Nanobody designs against a Maribacter DUF6876 family protein

The target is a DUF6876 family protein from Maribacter. The binder is a nanobody (VHH) of 120 residues, numbered sequentially along its chain rather than by an antibody scheme.

Target sequence: MKNNLAVFSGTESFHKIPLLNTIITDGIQYLANEADCFWLVTDVSVITKSLMNRSHFITVDFKKLNTEMQDTLGYEAVIAYSDGNDNILETQKYHLTDFPLETIRLFFTNNTLMLPSEY

Starting nanobody: QVQLQESGGGLVQAGGSLRLSCAASGSISDLYRVGWYRQAPGKQRELVAHSRKDGSIYYADSVKGRFTISRDNAKNTVYLQMNSLKPEDTAVYYCNAIRKLGGPYYATYWGQGTQVTVSS

The predicted pose of the binder on its target:
């Protein structure tokens, strides 16, 4: 899966999430389908839209914790939202997740969620 | 739905042993995590031990080396062997299980609890 994401160098189509009106690229749609993670795309869309007035560009970094950290901290994954200049704007914890990748980075700008390779 | 029923609690002298059992009404091999929590009067419920589906096992520092969690998937039963018991181990012990439902969603199942009392 992660190697297949790298082939997305741009997008041929734009897609809109109903009700949220967030635009997603072909790469994000592929991710959502292949990882069965529309829940993640939806969550990220809500948070990034709430942060638009604080930054025109938002970096989204998802990370699963290793088992030792999960047992110590009591949650499995975290998302850090930053302005691209190492300033953390928001964090979001997931008690449990079935997301298949250890890490993934997304970009949000111009009301559009995309893979870094599509930027 | 999974129903959990604990057994094996009781009164034991310090230094003694008990084995708790947790019988599940369905397959435990499909559950993401099974484990044991305990709650002493006036205290918050705390994690004692758990076993994940992938085989990883966790023990709280207060019980490491004294307690052993195990499971028998054929009998749909989770065990907690408690050795070298101390008065501080006195609590109601609860069996717990977690089923992943997809994404960040999960179901949590609890038993009714079994009392363990360790006298000095």
């Amino acid at each position: 899966m992660k190697n297949n994401l790298a082939v997305f160098s741009g997008t041929e189509s734009f897609h809109k999430i109903p009700l949220l009106n967030t635009i997603i690229t072909d790469g994000i749609q592929y991710l959502a389908n292949e990882a069965d993670c529309f829940w993640l795309v939806t969550d990220v869309s809500v948070i990034t839209k709430s942060l638009m007035n604080r930054s025109h560009f938002i970096t989204v970094d998802f990370k699963k914790l290793n088992t030792e950290m999960q047992d110590t901290l009591g949650y499995e994954a975290v998302i850090a939202y930053s302005d691209g200049n190492d300033n953390i704007l928001e964090t979001q914890k997931y008690h449990l997740t079935d997301f298949p990748l250890e890490t993934i980075r997304l970009f949000f700008t111009n009301n559009t969620l995309m893979l870094p390779s599509e930027y | 739905q999974v129903q959990l029923q604990e057994s094996g609690g009781g009164l034991v002298q310090a230094g003694g042993s008990l084995r708790l059992s947790c019988a599940a009404s369905g397959s435990i091999s499909d559950l993401y995590r099974v484990g044991w929590y305990r709650q002493a009067p006036g205290k918050q419920r705390e994690l004692v031990a758990h076993s994940r589906k992938d085989g990883s096992i966790y023990y709280a520092d207060s019980v490491k080396g004294r307690f052993t969690i195990s499971r028998d998937n054929a009998k749909n039963t989770v065990y907690l062997q408690m050795n070298s018991l101390k008065p501080e181990d006195t609590a109601v012990y609860y069996c717990n299980a977690i089923r992943k439902l997809g994404g960040p969603y999960y179901a949590t199942y609890w038993g009714q609890g079994t009392q363990v009392t360790v006298s000095s």

The target's site comprises F38, W39, T67, Q70 and D71 in helices, E76 and Y94 in strands, and D36 and H95 through D98 in loops. All structures and changes in binding described here are computed, and none is confirmed by measurement. Every replacement is in the nanobody and is made on the working design, the best one so far.

Design 1. H50Y in CDR2 comes with K100D and P104F in CDR3. H50 hydrogen-bonds to target D71, and P104 rests on target W39 and Y94. K100 forms a salt bridge with target E76 and touches L96 and the T97 backbone. Engineered into the starting nanobody, these replacements are predicted to loosen binding. No reliable pose emerges. Aspartate may be repelled by E76, though the other changes could matter as much.

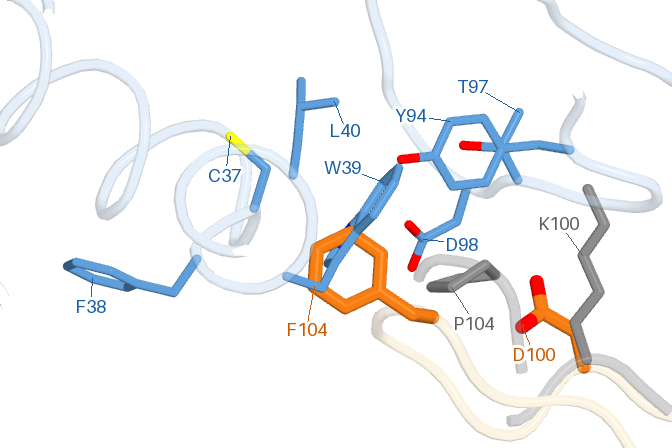
P104F and K100D near target W39, Y94 and T97, overlaid on the earlier pose, with old side chains gray, new ones orange and target residues blue. Each close-up shows one of several predicted models, with close polar atoms joined by dashes; the text follows the consensus of the predictions, so the two can differ.

Design 2. The replacements are Y32W, S56K and Y58G. Y32, in CDR1, hydrogen-bonds to target E76 and lies against L96. In CDR2, S56 grazes target T67 and Y58 rests on D71. With these applied, predicted binding is greatly reduced, and the nanobody cannot be placed with confidence. Losing the Y32 hydroxyl and the Y58 ring plausibly costs support at both acidic residues.

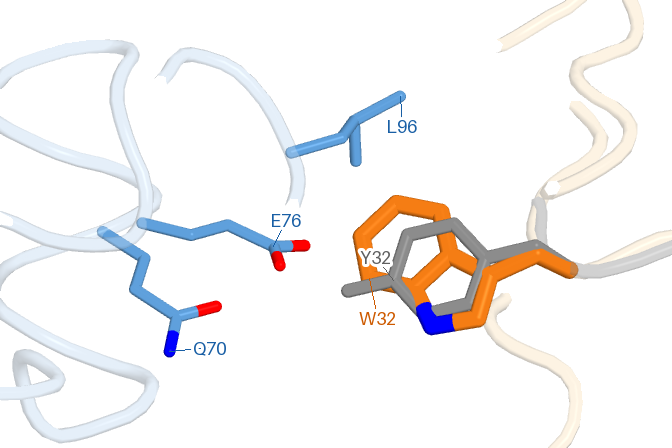
Y32W near target Q70, E76 and L96, overlaid on the earlier pose.

Design 3. Y32D, Y58H and Y106Q replace tyrosines that touch, respectively, target E76 and L96, target D71, and target H95 and L96. Relative to the working design, modelled binding deteriorates sharply. The pose is uncertain, but stripping aromatic cover from L96 and bringing a negative charge toward E76 are both likely liabilities.

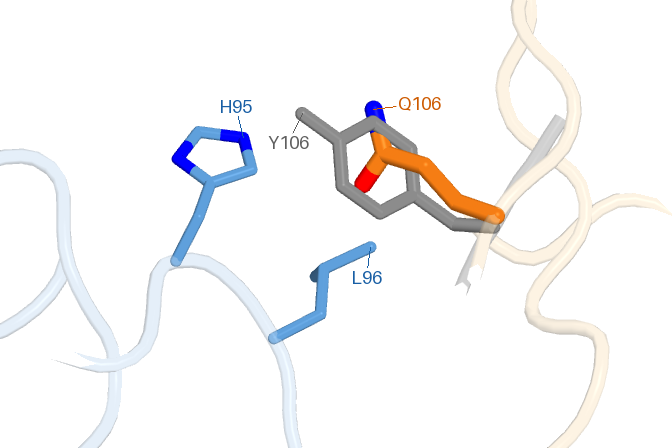
Y106Q beside target H95 and L96.

Design 4. G103S, P104A and Y106F all fall in CDR3. The G103 backbone hydrogen-bonds to target D98, P104 lies on target W39 and Y94, and Y106 covers target H95 and L96. The computed result is much weaker binding, without a dependable pose. Glycine allows unusual backbone angles and proline restricts them, so even these small changes may reshape the loop.

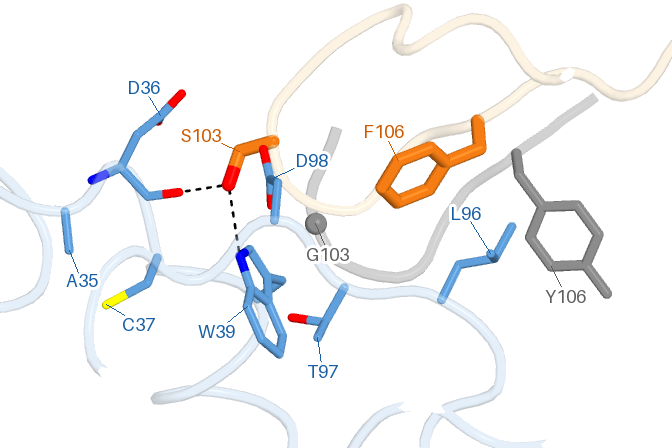
G103S and Y106F with target W39, L96, T97 and D98.

Design 5. S56I enlarges a residue that only brushes target T67, and Y106F takes the hydroxyl off the ring against target H95 and L96. This binder is predicted to bind far more weakly than the working design. No trustworthy pose results, and the original contacts do not explain so large a loss.

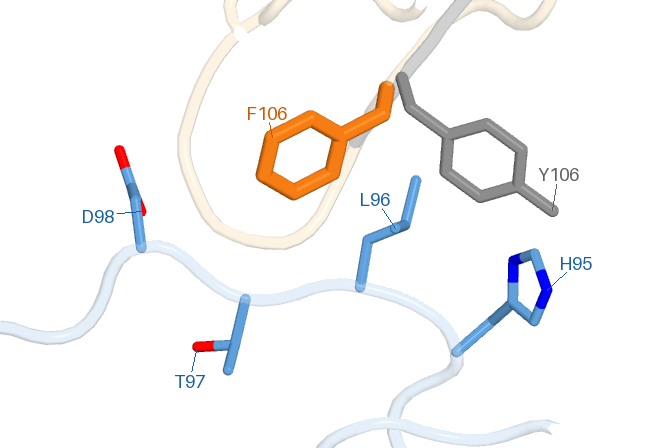
Y106F beside target H95 through D98.

Design 6. K100R replaces the lysine that meets target E76, L96 and the T97 backbone, and P104R replaces the proline on target W39 and Y94. Engineered into the working design, the pair tightens predicted binding. R100 keeps the lysine's contacts, while R104 stays on both rings and adds a salt bridge to target D43. Arginine's flat, positive tip probably suits this acidic, aromatic surface, although neither replacement is tested alone. This becomes the working design.

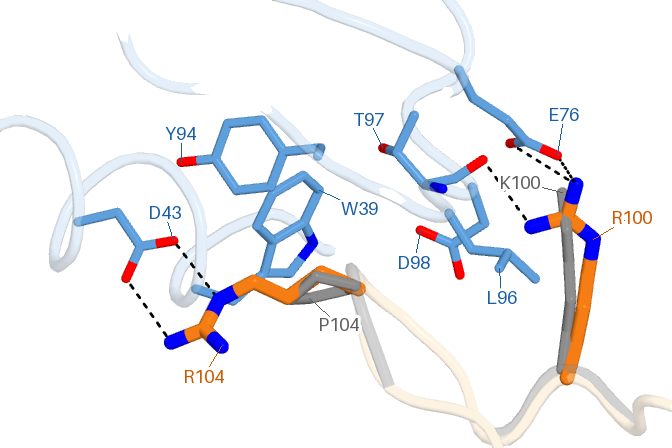
P104R and K100R with target W39, D43, E76 and Y94.

Design 7. G103H adds a side chain where the backbone binds target D98, and R104Y replaces the arginine on target W39, D43 and Y94. With both applied, binding is expected to be much reduced. The model finds no convincing pose. Tyrosine cannot form the salt bridge, and histidine may crowd the approach to D98.

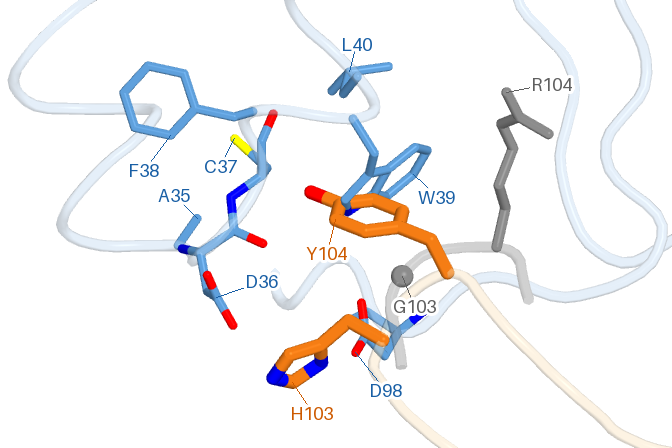
R104Y and G103H near target W39 and D98, overlaid on the earlier pose.

Design 8. R100K and R104P restore the starting residues, removing the arginines paired with target E76 and D43. G102S alters a glycine at the edge of target D98. Predicted binding deteriorates relative to the working design. K100 retains the contacts of R100, S102 only skims D98, and P104 holds W39 and Y94 without reaching D43. The lost salt bridge may contribute, as may lysine's narrower charged tip.

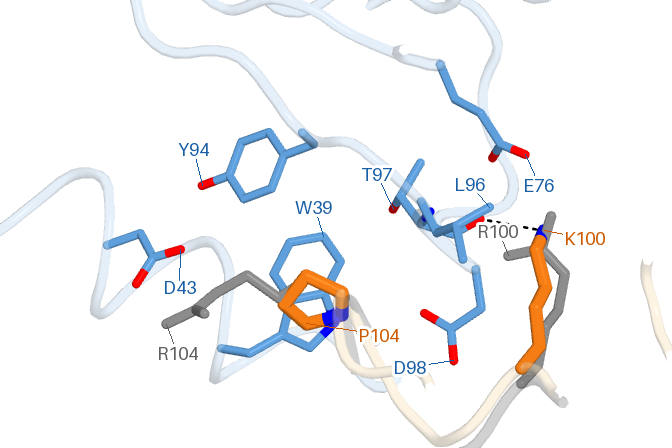
R104P and R100K with target W39, D43, E76 and Y94.

Design 9. S56R changes the serine grazing target T67, and R104H changes the arginine on target W39, D43 and Y94. The computation gives far weaker binding and no settled pose. Histidine's rigid ring may fit poorly against W39, or arginine may be too long for position 56.

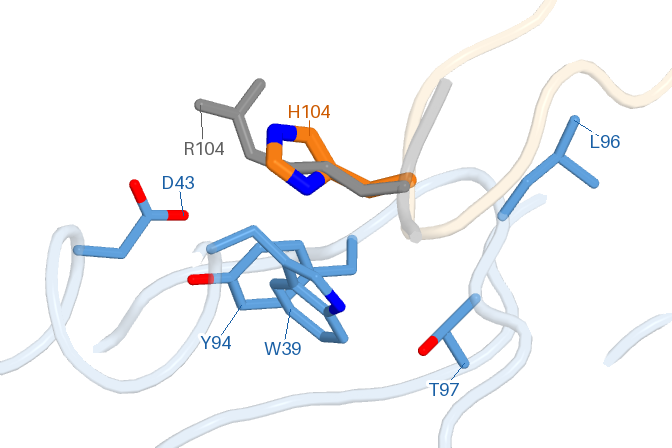
R104H beside target W39, D43 and Y94.

Design 10. R33K shortens a CDR1 residue that brushes target H95. R104P removes the arginine bridging to target D43, and T108D alters a CDR3 residue with no stable target contact. This binder is predicted to bind more strongly than the working design. P104 sits on W39 and Y94, neither K33 nor D108 steadily touches the target, and the nanobody's Y32 now also packs against E76. The D43 salt bridge thus appears dispensable, but the contacts do little to explain the gain. This becomes the working design, with R100 retained.

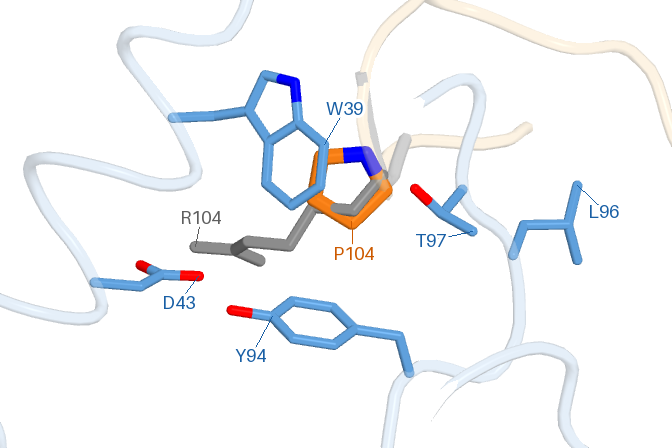
R104P beside target W39, D43 and Y94.

Design 11. The replacements are Y32H, R52N and R100N. Y32 and R100 both engage target E76 and L96, while R52 in CDR2 hydrogen-bonds to target Q70 and forms a salt bridge with D71. Engineered into the working design, they loosen predicted binding severely, leaving the pose unresolved. Short, neutral asparagines presumably cannot stand in for the arginines that pair with these acids.

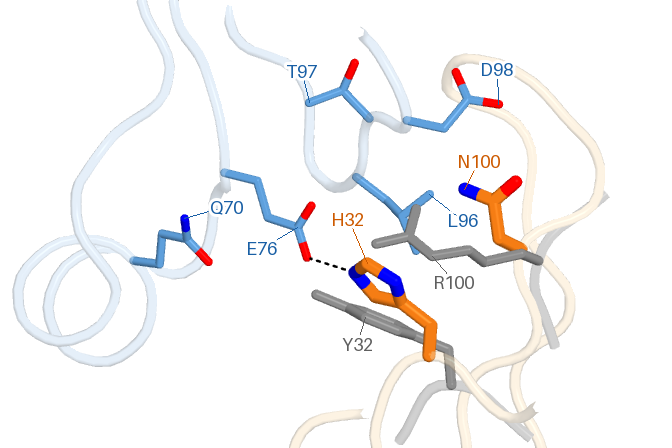
Y32H and R100N with target Q70, E76 and L96.

Design 12. Y32N and Y106M replace the tyrosines flanking target L96, which also touch E76 and H95, respectively. With these applied, modelled binding is heavily reduced and no credible pose remains. As in design 3, the leucine probably needs broad rings against it, which neither a small amide nor a flexible chain supplies.

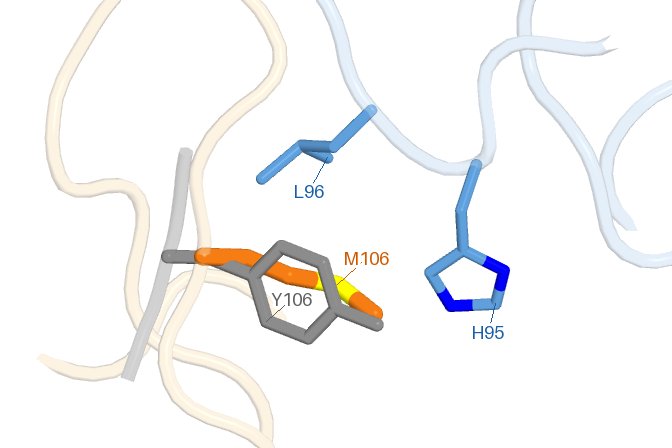
Y106M beside target H95 and L96.

Design 13. G103M, P104Y and Y105L rewrite a CDR3 stretch in which G103 binds target D98, P104 rests on target W39 and Y94, and Y105 just reaches W39. Relative to the working design, computed binding deteriorates greatly. The placement is unreliable. Added bulk at 103 and 104 may keep the loop from lying close to the target.

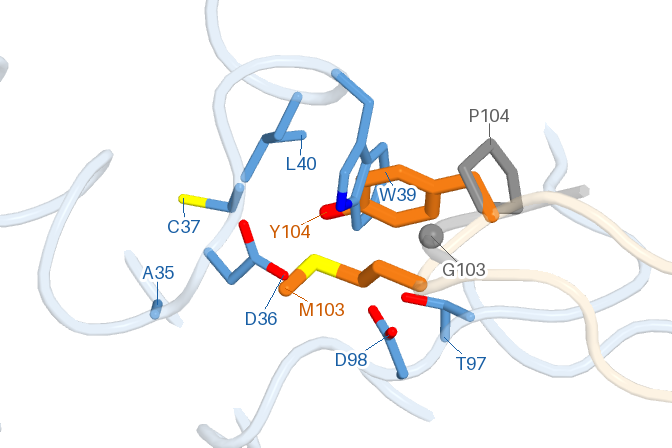
P104Y and G103M near target W39 and D98, overlaid on the earlier pose.

Design 14. R100K, G103S and Y106F are conservative changes to residues that hold target E76 and the H95 to D98 loop. The computed outcome is much weaker binding, in a shifted pose. K100 leaves E76 for D98, and the nanobody's K33 takes over the salt bridge. S103 hydrogen-bonds to W39 and D98, F106 lies on L96 and T97, and P104 loses target Y94. The new contacts apparently do not make up for the original fit, including the backbone pairing with D98.

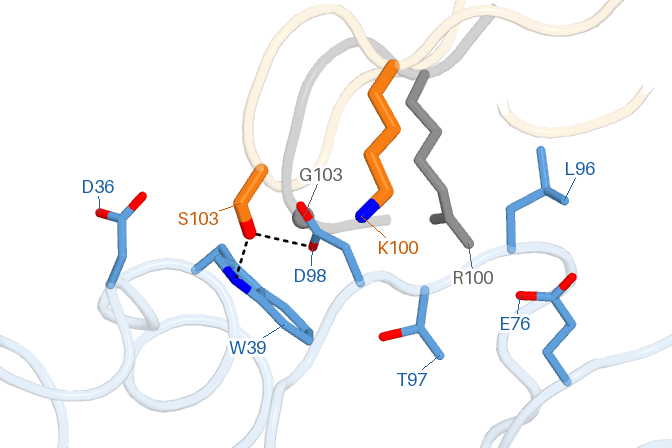
G103S and R100K with target W39, E76 and D98.

Design 15. R52K and Y58K change the residues gripping target D71, with R52 also bonding to Q70. Y106F again alters the ring on target H95 and L96. This binder is expected to bind far more weakly than the working design, and its pose is in doubt. Positive charge alone may be insufficient near D71, but Y106F is also suspect, since it accompanies large losses in designs 4, 5 and 14.

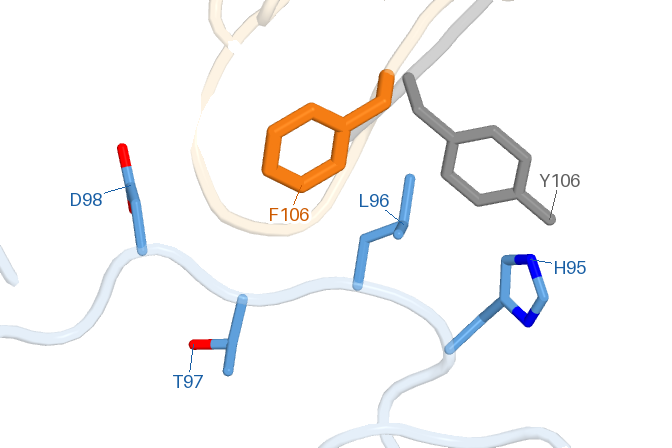
Y106F next to target H95, L96, T97 and D98.

Design 16. G102K and G103R place positive side chains by target D98, which G102 skims and G103 binds through its backbone. Engineered into the working design, they loosen predicted binding drastically and yield no firm pose. Despite the complementary charge, a side chain at 103 may disturb the backbone geometry that D98 requires.

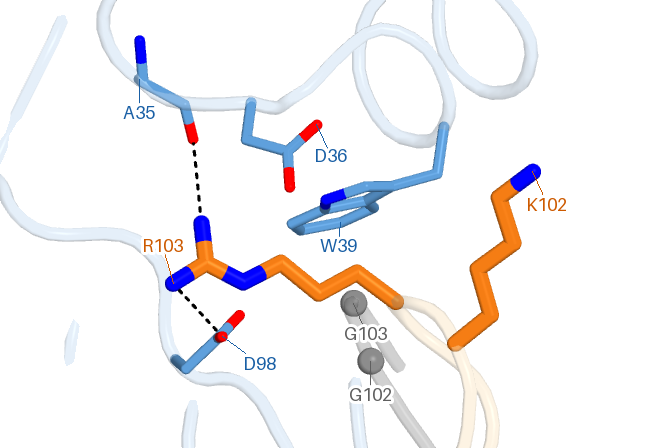
G103R and G102K with target D36, W39 and D98.

Design 17. S56N and A107D change residues that have no lasting target contact in the working design, and G102W replaces the glycine skimming target D98. With these applied, predicted binding is enhanced. N56 settles against target T67, and D107 makes no steady contact. W102 packs on target F38 and W39 and hydrogen-bonds to D36, including its backbone. Tryptophan offers both a broad ring and a hydrogen-bond donor, making it a plausible source of the gain, though it is not tested alone. These replacements are kept.

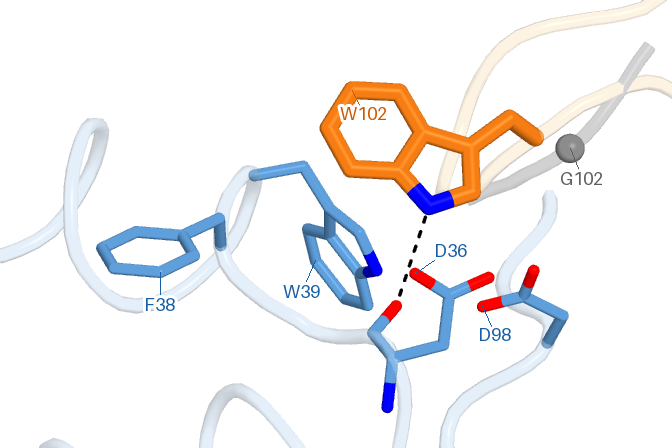
G102W with target D36, F38, W39 and D98.

Design 17 is the best overall, carrying R33K, S56N, K100R, G102W, A107D and T108D. It is predicted to bind far better than the starting nanobody, with moderate confidence in the modelled interface.

Final nanobody: QVQLQESGGGLVQAGGSLRLSCAASGSISDLYKVGWYRQAPGKQRELVAHSRKDGNIYYADSVKGRFTISRDNAKNTVYLQMNSLKPEDTAVYYCNAIRRLWGPYYDDYWGQGTQVTVSS

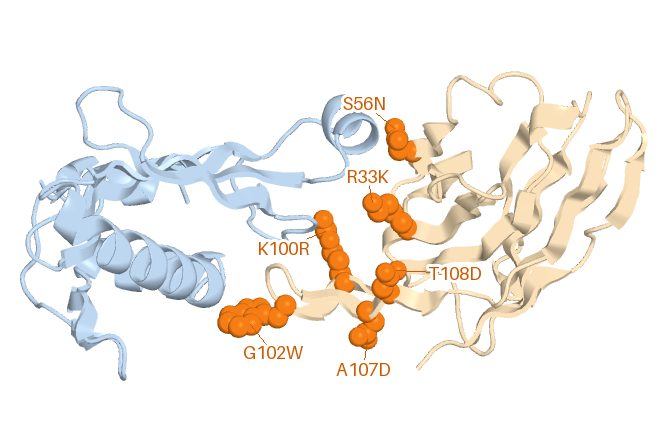
The final complex, with the target pale blue, the nanobody pale orange and side chains that differ from the start as orange spheres.

The predictions favor a binder that meets this target's acids with positive or hydrogen-bonding side chains and covers its nonpolar patches with rings. Target E76 pairs with nanobody R100 and Y32. Target D71 is held by H50, R52 and Y58, with R52 also reaching Q70 and joining N56 on T67. Target L96 is covered by nanobody Y32, I98 and Y106.

At the CDR3 tip, the favored arrangement is tryptophan at 102 against target D36, F38 and W39, glycine at 103 for backbone pairing with target D98, and proline at 104 on target W39 and Y94. Arginine also fits at 104.

The predictions argue against any side chain at 103, aromatic rings at 104, loss of the positive charge at 100, and replacement of R52, Y32, Y58 or Y106, even by similar residues. Because every design combines replacements, these preferences are inferred from patterns and are not established for any single position.